A protein surface that mixes oily and charged side chains sets a binder two tasks at once. The binder must shield the hydrocarbon from water, and it must do so without burying a charge that has no partner. Here the surface belongs to a shikimate dehydrogenase family protein from Vulcanisaeta, and the binder is a 69-residue miniprotein.

Target sequence: MQVYAVIGYPLNHTLSPNIHNYVFKVLGVDSIYVPLRIPPKKLHYFVEVAKDSLGGFNVTMPPHKVSIVNLINDVVGPAKVLNSVNTVMNKDGELLGYNTDYIAIRHALSEGGVTQGGRMP

Starting binder: MNFDVEEYFKKYIDGPVKKILYYEIAKSKDGVYLIHVKFIDKNGDDWTAVFLIFEEDGKEEVQATEVEL

Folding the sequences together gives this model.
Amino acid sequence: MQVYAVIGYPLNHTLSPNIHNYVFKVLGVDSIYVPLRIPPKKLHYFVEVAKDSLGGFNVTMPPHKVSIVNLINDVVGPAKVLNSVNTVMNKDGELLGYNTDYIAIRHALSEGGVTQGGRMP
Amino acid sequence: MNFDVEEYFKKYIDGPVKKILYYEIAKSKDGVYLIHVKFIDKNGDDWTAVFLIFEEDGKEEVQATEVEL
Repeated sequence: MQVYAVIGYPLNHTLSPNIHNYVFKVLGVDSIYVPLRIPPKKLHYFVEVAKDSLGGFNVTMPPHKVSIVNLINDVVGPAKVLNSVNTVMNKDGELLGYNTDYIAIRHALSEGGVTQGGRMP
Repeated sequence: MNFDVEEYFKKYIDGPVKKILYYEIAKSKDGVYLIHVKFIDKNGDDWTAVFLIFEEDGKEEVQATEVEL
């Protein structure tokens, strides 16, 4: 079972956990998605635990989107040019940063569900 | 290290719990903990609880989320 998260500080009204958990159940994916409030001074310690415990996470707070670039293993695609990461994936303990605001995510939101926007909140 | 997951679970998880199946603990050098607890409620339904635990300004911060599987 994989655990995913959305991180921010504050992390107020977000529908992302509800949407992800619903999609996981409907698709039969053995995963959950949770909200985690991470103060700026705890971000690098959070990244340490995420390598061992999370399949990936989304970053909502603009300062975190910049600060995290230097805390993960690599940054790919538009996130590299923008120096801003909103999505991190864990590949066997290697954290890879992405910016999906620039690239639509279509795999789980294909024609059977949602086809426009592409971006998860 | 023996972190008392059952003590945190009893304190922060509401409702009729039948059994804790297993848990996994990850920690940083500065004492940020991320804990996953898989458990069964009294109705036999499967759940996962996720705890984020750290100290801030001399006080323990605990965040707990429960998700039915």

The target's strands present valine, isoleucine and leucine, while its nearby helices carry a tyrosine among lysines and acidic residues. The binder meets them with four strands and a loop. All structures and changes in binding described here come from computation, not experiment. Each round mutates the best design so far, called the reference, and is compared with it. Mutations always refer to the binder.

Round 1 combines H36K and E68K, and predicted binding is improved. On the binder's second strand, H36 rests against target V3 and S53. Lysine keeps both contacts and adds a hydrogen bond to the backbone of S53, as suits a long, flexible chain with a donor at its tip. On the fourth strand, E68 has a backbone hydrogen bond to target K25, whereas K68 has no lasting partner. The new bond at position 36 may explain the gain, but neither mutation is tested alone. This variant becomes the reference.

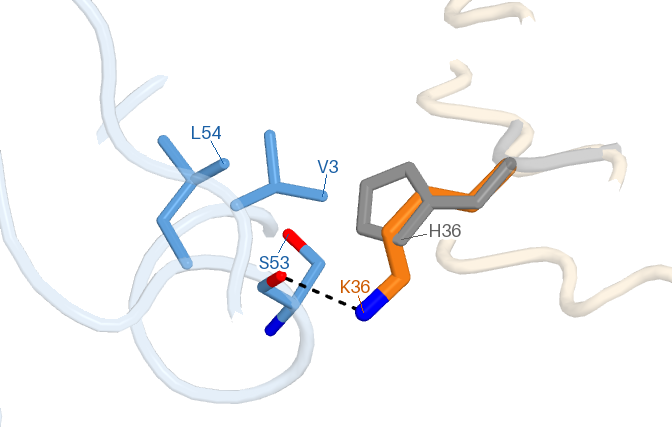
H36K beside target V3, S53 and L54, with the old side chain in gray, the new one in orange and target residues in blue. The close-ups each come from a single predicted structure, whose polar contacts are dashed; some don't hold up in repeat predictions, and the text doesn't count them.

Round 2 makes F54I, which is expected to help. Both side chains lie on the third strand against target P39 and K42. With isoleucine, binder V32 also reaches target K42, and binder E56 forms a salt bridge with target K41. The smaller residue may let its neighbours settle closer in this design. I54 is carried forward.

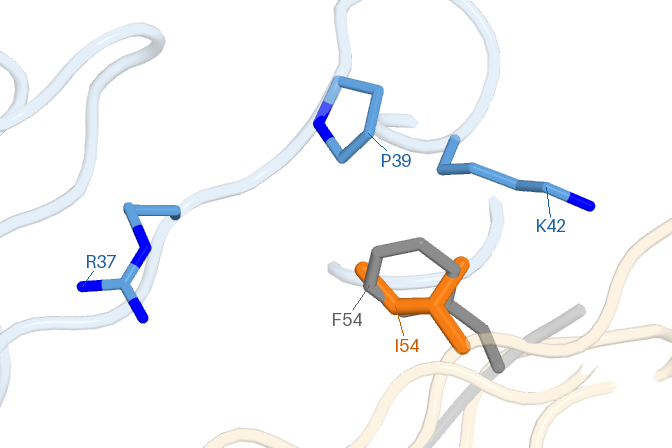
F54I with target R37, P39 and K42.

In round 3, T65H leaves predicted binding essentially unchanged. Histidine preserves this fourth-strand position's contact with target V34, extends to P35 and hydrogen bonds to the P35 backbone. Binder K38 also pairs with target D30. Polar groups give up bonds to water when they bond to each other, which may be why these additions bring no clear return. The reference keeps T65.

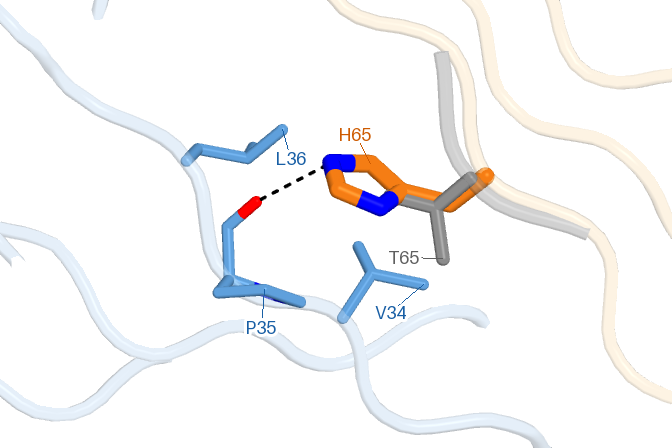
T65H with target V34, P35 and L36.

Round 4 brings together D30V, L34H and L69S, and predicted binding is sharply reduced. The variant has no reliably modelled position on the target, so only the old contacts can guide us. Binder D30, in the loop, touches target Y45, and L69 merely grazes the site. Binder L34, on the second strand, meets target V49 in a hydrophobic patch. Putting a polar ring there is a plausible cause, though the other mutations cannot be cleared. All three are discarded.

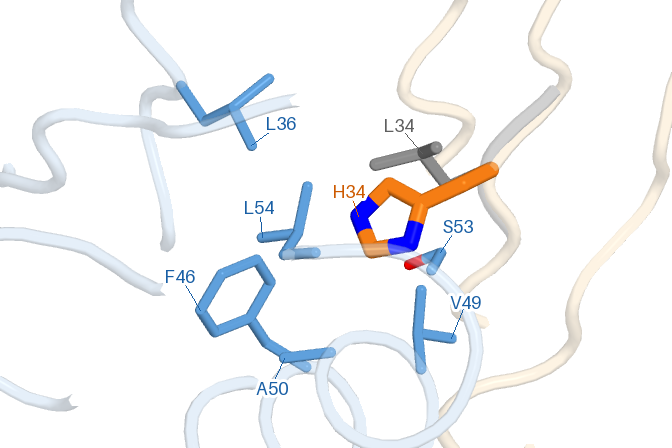
L34H, with the variant superimposed on the earlier design's pose, near target L36, F46, V49, A50, S53 and L54.

Round 5 tries D30E, with no appreciable change in predicted binding. The longer acid still lies against target Y45 and now hydrogen bonds to it. A bond made from a loop may be too exposed to water to add much. The reference stands.

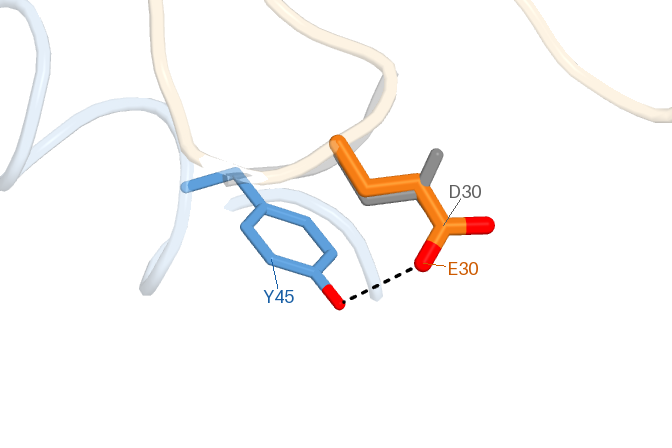
D30E beside target Y45.

Round 6 joins F9L, D30E and T48V, a set that is expected to help. Position 9, in the binder's helix, has no persistent target contact before or after, and E30 keeps the contact with target Y45. On the third strand, T48V replaces a hydroxyl with a methyl beside target M1 and I32, a reasonable match for those nonpolar residues. Binder L34 also gains contact with target L36 and L54. Since D30E alone was neutral, the gain probably involves another mutation or the combination. All three enter the reference.

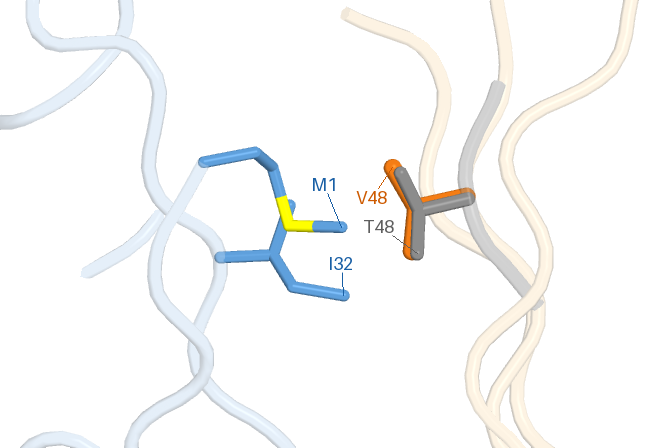
T48V beside target M1 and I32.

With K29A, K36Y and V67E in round 7, predicted binding is reduced. Alanine retains the loop's hydrogen bond to target E48, which uses the binder's backbone. Tyrosine at 36 touches target M1 and V3 but gives up S53 and its hydrogen bond. On the fourth strand, E67 gains a salt bridge to target K25, yet puts a charge against target I32, where valine sat. Binder A26 and V50 also lose hydrophobic contacts. Either K36Y or V67E could account for the decline, and the set is dropped.

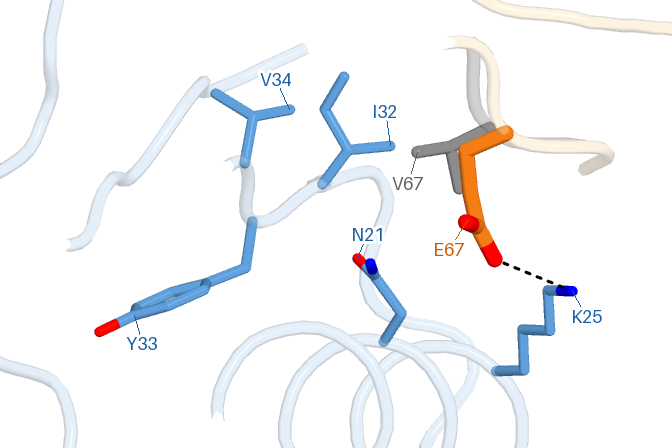
V67E among target N21, K25, I32, Y33 and V34.

Round 8 pairs I54F with V67I, and predicted binding holds level. Phenylalanine adds target I38 to its contacts with P39 and K42, while isoleucine at 67 meets target N21 and I32 just as valine does. Elsewhere contacts are traded: binder E56 gains a salt bridge to target K42, and binder E55 loses its backbone bond to that lysine. Neither mutation is kept.

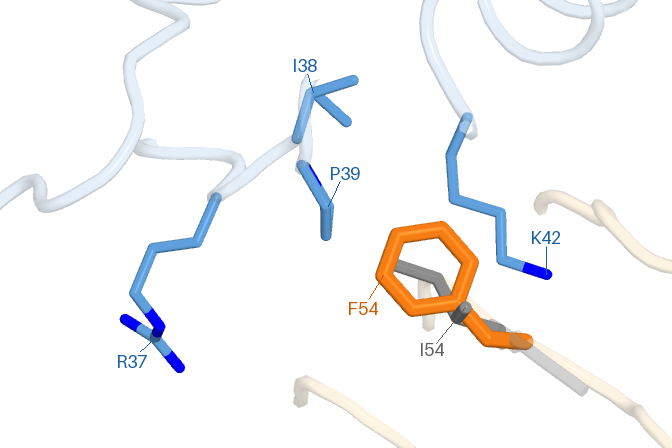
I54F with target R37, I38, P39 and K42.

Round 9 tests E24R, which is expected neither to help nor to hurt. Glutamate on this part of the first strand has no stable partner, whereas arginine forms a salt bridge with target D52. The charges are complementary, but an ion pair at the rim of an interface is screened by water and may be worth little. The reference retains E24.

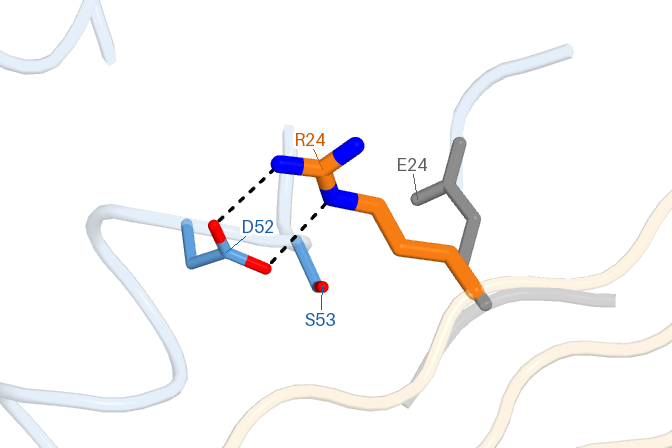
E24R near target D52 and S53.

Round 10 makes I54F alone, and predicted binding is unchanged. The ring again reaches target I38, but binder L52 loses that same residue, and binder V32 and L34 each give up a hydrophobic partner. Isoleucine's advantage in round 2 therefore seems to depend on the surrounding sequence, in a way the contacts do not explain. I54 stays.

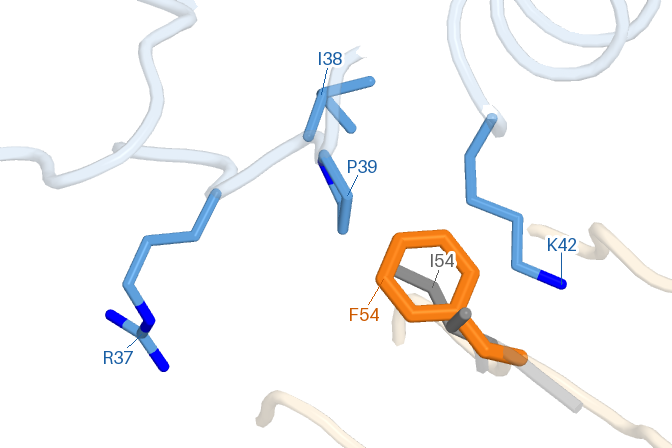
I54F beside target R37, I38, P39 and K42.

Round 11 introduces S28F and Q63S, which together are expected to hurt badly. The small S28 fits in the loop against target Y45 and E48, while phenylalanine lies against V49, D52 and S53 instead. Binder K29 loses its backbone bond to target E48, and binder E30 leaves target Y45, suggesting that the bulky ring displaces the loop. On the fourth strand, serine keeps Q63's hydrogen bond to the backbone of target R37 but loses the rest of that contact. The two effects cannot be separated, and both mutations are rejected.

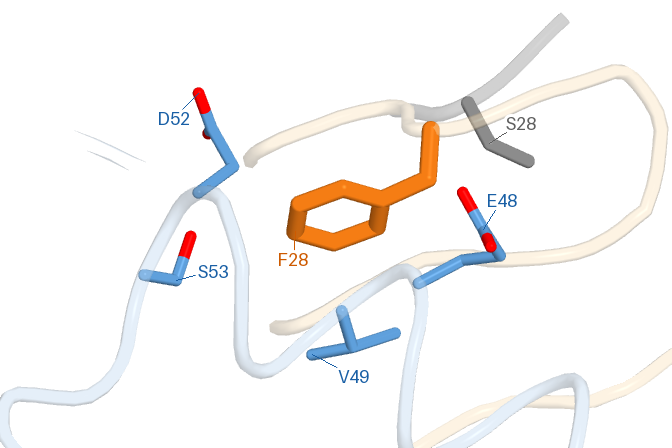
S28F, with the old binder superimposed on the new pose, near target E48, V49, D52 and S53.

In round 12, K11R, K29S and T65N make little difference to predicted binding. Position 11, in the helix, makes no regular target contact with either residue. S29 keeps the backbone bond to target E48 and adds a side-chain bond, while N65 stays against target V34 and bonds to the backbone of P35. Against this, binder V32, L34 and E55 lose contacts. As in round 3, a bond to P35 comes without a net gain, and the reference is unaltered.

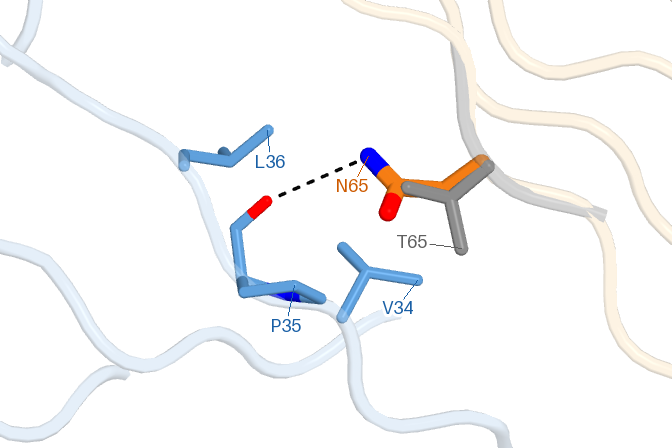
T65N with target V34, P35 and L36.

Round 13 makes V48S, and predicted binding is about the same. Serine still touches target M1 but no longer reaches I32. Binder K36 shifts from target S53 toward M1 and bonds to its backbone, perhaps offsetting the loss. This tolerance for a small polar residue cautions against crediting round 6 to valine alone. V48 remains.

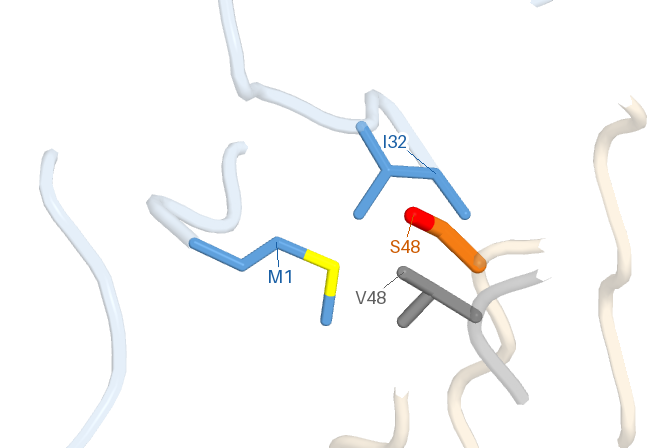
V48S beside target M1 and I32.

Round 14 isolates V67I, which leaves predicted binding where it was. Both residues contact target N21 and I32, and the extra carbon finds no new partner. The mutation is not adopted.

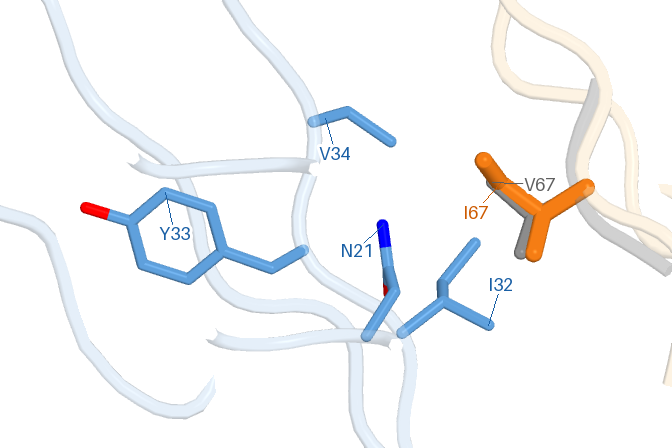
V67I near target N21, I32, Y33 and V34.

Round 15 combines V32F, K38N and E56Y, and predicted binding is reduced. On the second strand, phenylalanine meets the same target residues as valine, namely K42, Y45, F46 and V49. Binder A26 and K29 lose their contacts with that helix, so the ring may be holding the binder away. Position 38 is marginal with either residue. E56Y removes the third strand's salt bridge to target K41 and supplies no steady replacement. Crowding and the lost ion pair are both credible causes, and the variant is set aside.

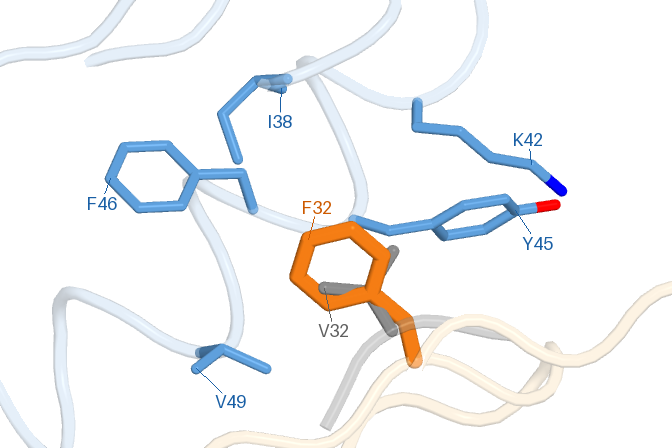
V32F among target I38, K42, Y45, F46 and V49.

In round 16, K27R and E30K leave predicted binding much as before. Position 27, on the first strand, only brushes target V49 with either residue. Lysine at 30 lies against target Y45 as glutamate does, which suggests that this contact depends little on the sign of the charge. The reference is retained.

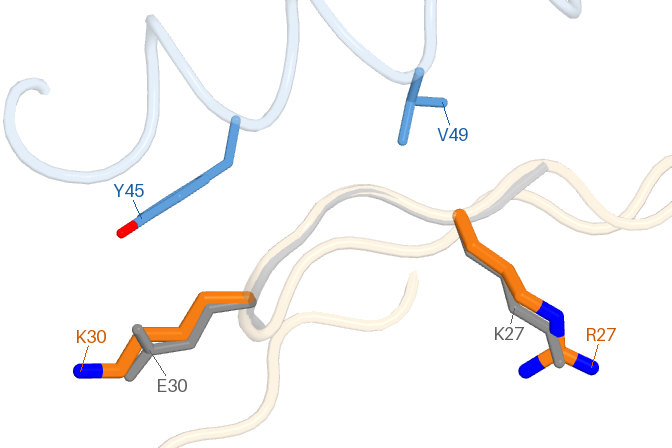
E30K and K27R with target Y45 and V49.

The best design overall is the reference from round 6, carrying F9L, D30E, H36K, T48V, F54I and E68K. Its interface is modelled with confidence, and its predicted binding is greatly improved over the start.

Final binder: MNFDVEEYLKKYIDGPVKKILYYEIAKSKEGVYLIKVKFIDKNGDDWVAVFLIIEEDGKEEVQATEVKL

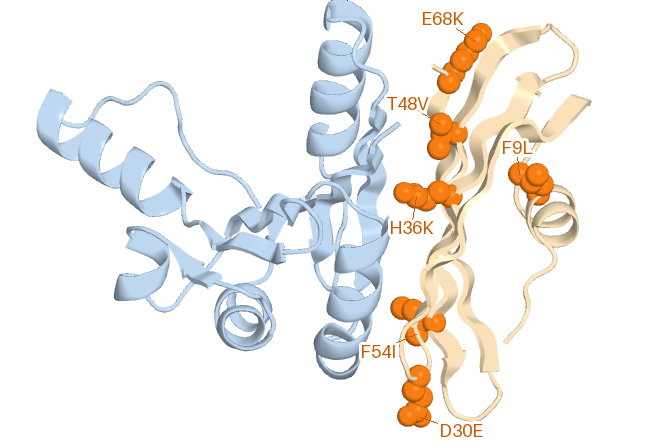
The final complex, with the target in pale blue, the binder in pale orange and side chains that differ from the start as orange spheres.

For this target, the predictions favor a sheet of moderately sized hydrophobic side chains. Binder V32 and L34 cover the patch around target L36, F46, V49 and L54, while binder V50 and L52 follow the target strands at V3, V34, L36 and I38. Position 54 needs to cover target P39 and K42, and isoleucine does so at least as well as phenylalanine. Valine or isoleucine suits position 67, against target I32.

Around this core, the favored designs keep lysine at 36 near target S53, glutamate at 56 near target K41, glutamine at 63 along target R37, and a small residue at 28, with the loop backbone bonded to target E48. Positions 24, 30, 48 and 65 are more forgiving, and extra polar bonds at the rim bring little predicted benefit. The changes to avoid are aromatic bulk at 28, 32 or 36, a polar ring at 34, a charge at 67, and loss of the side-chain contacts at 56 and 63, although each of these is implicated only in company with other mutations.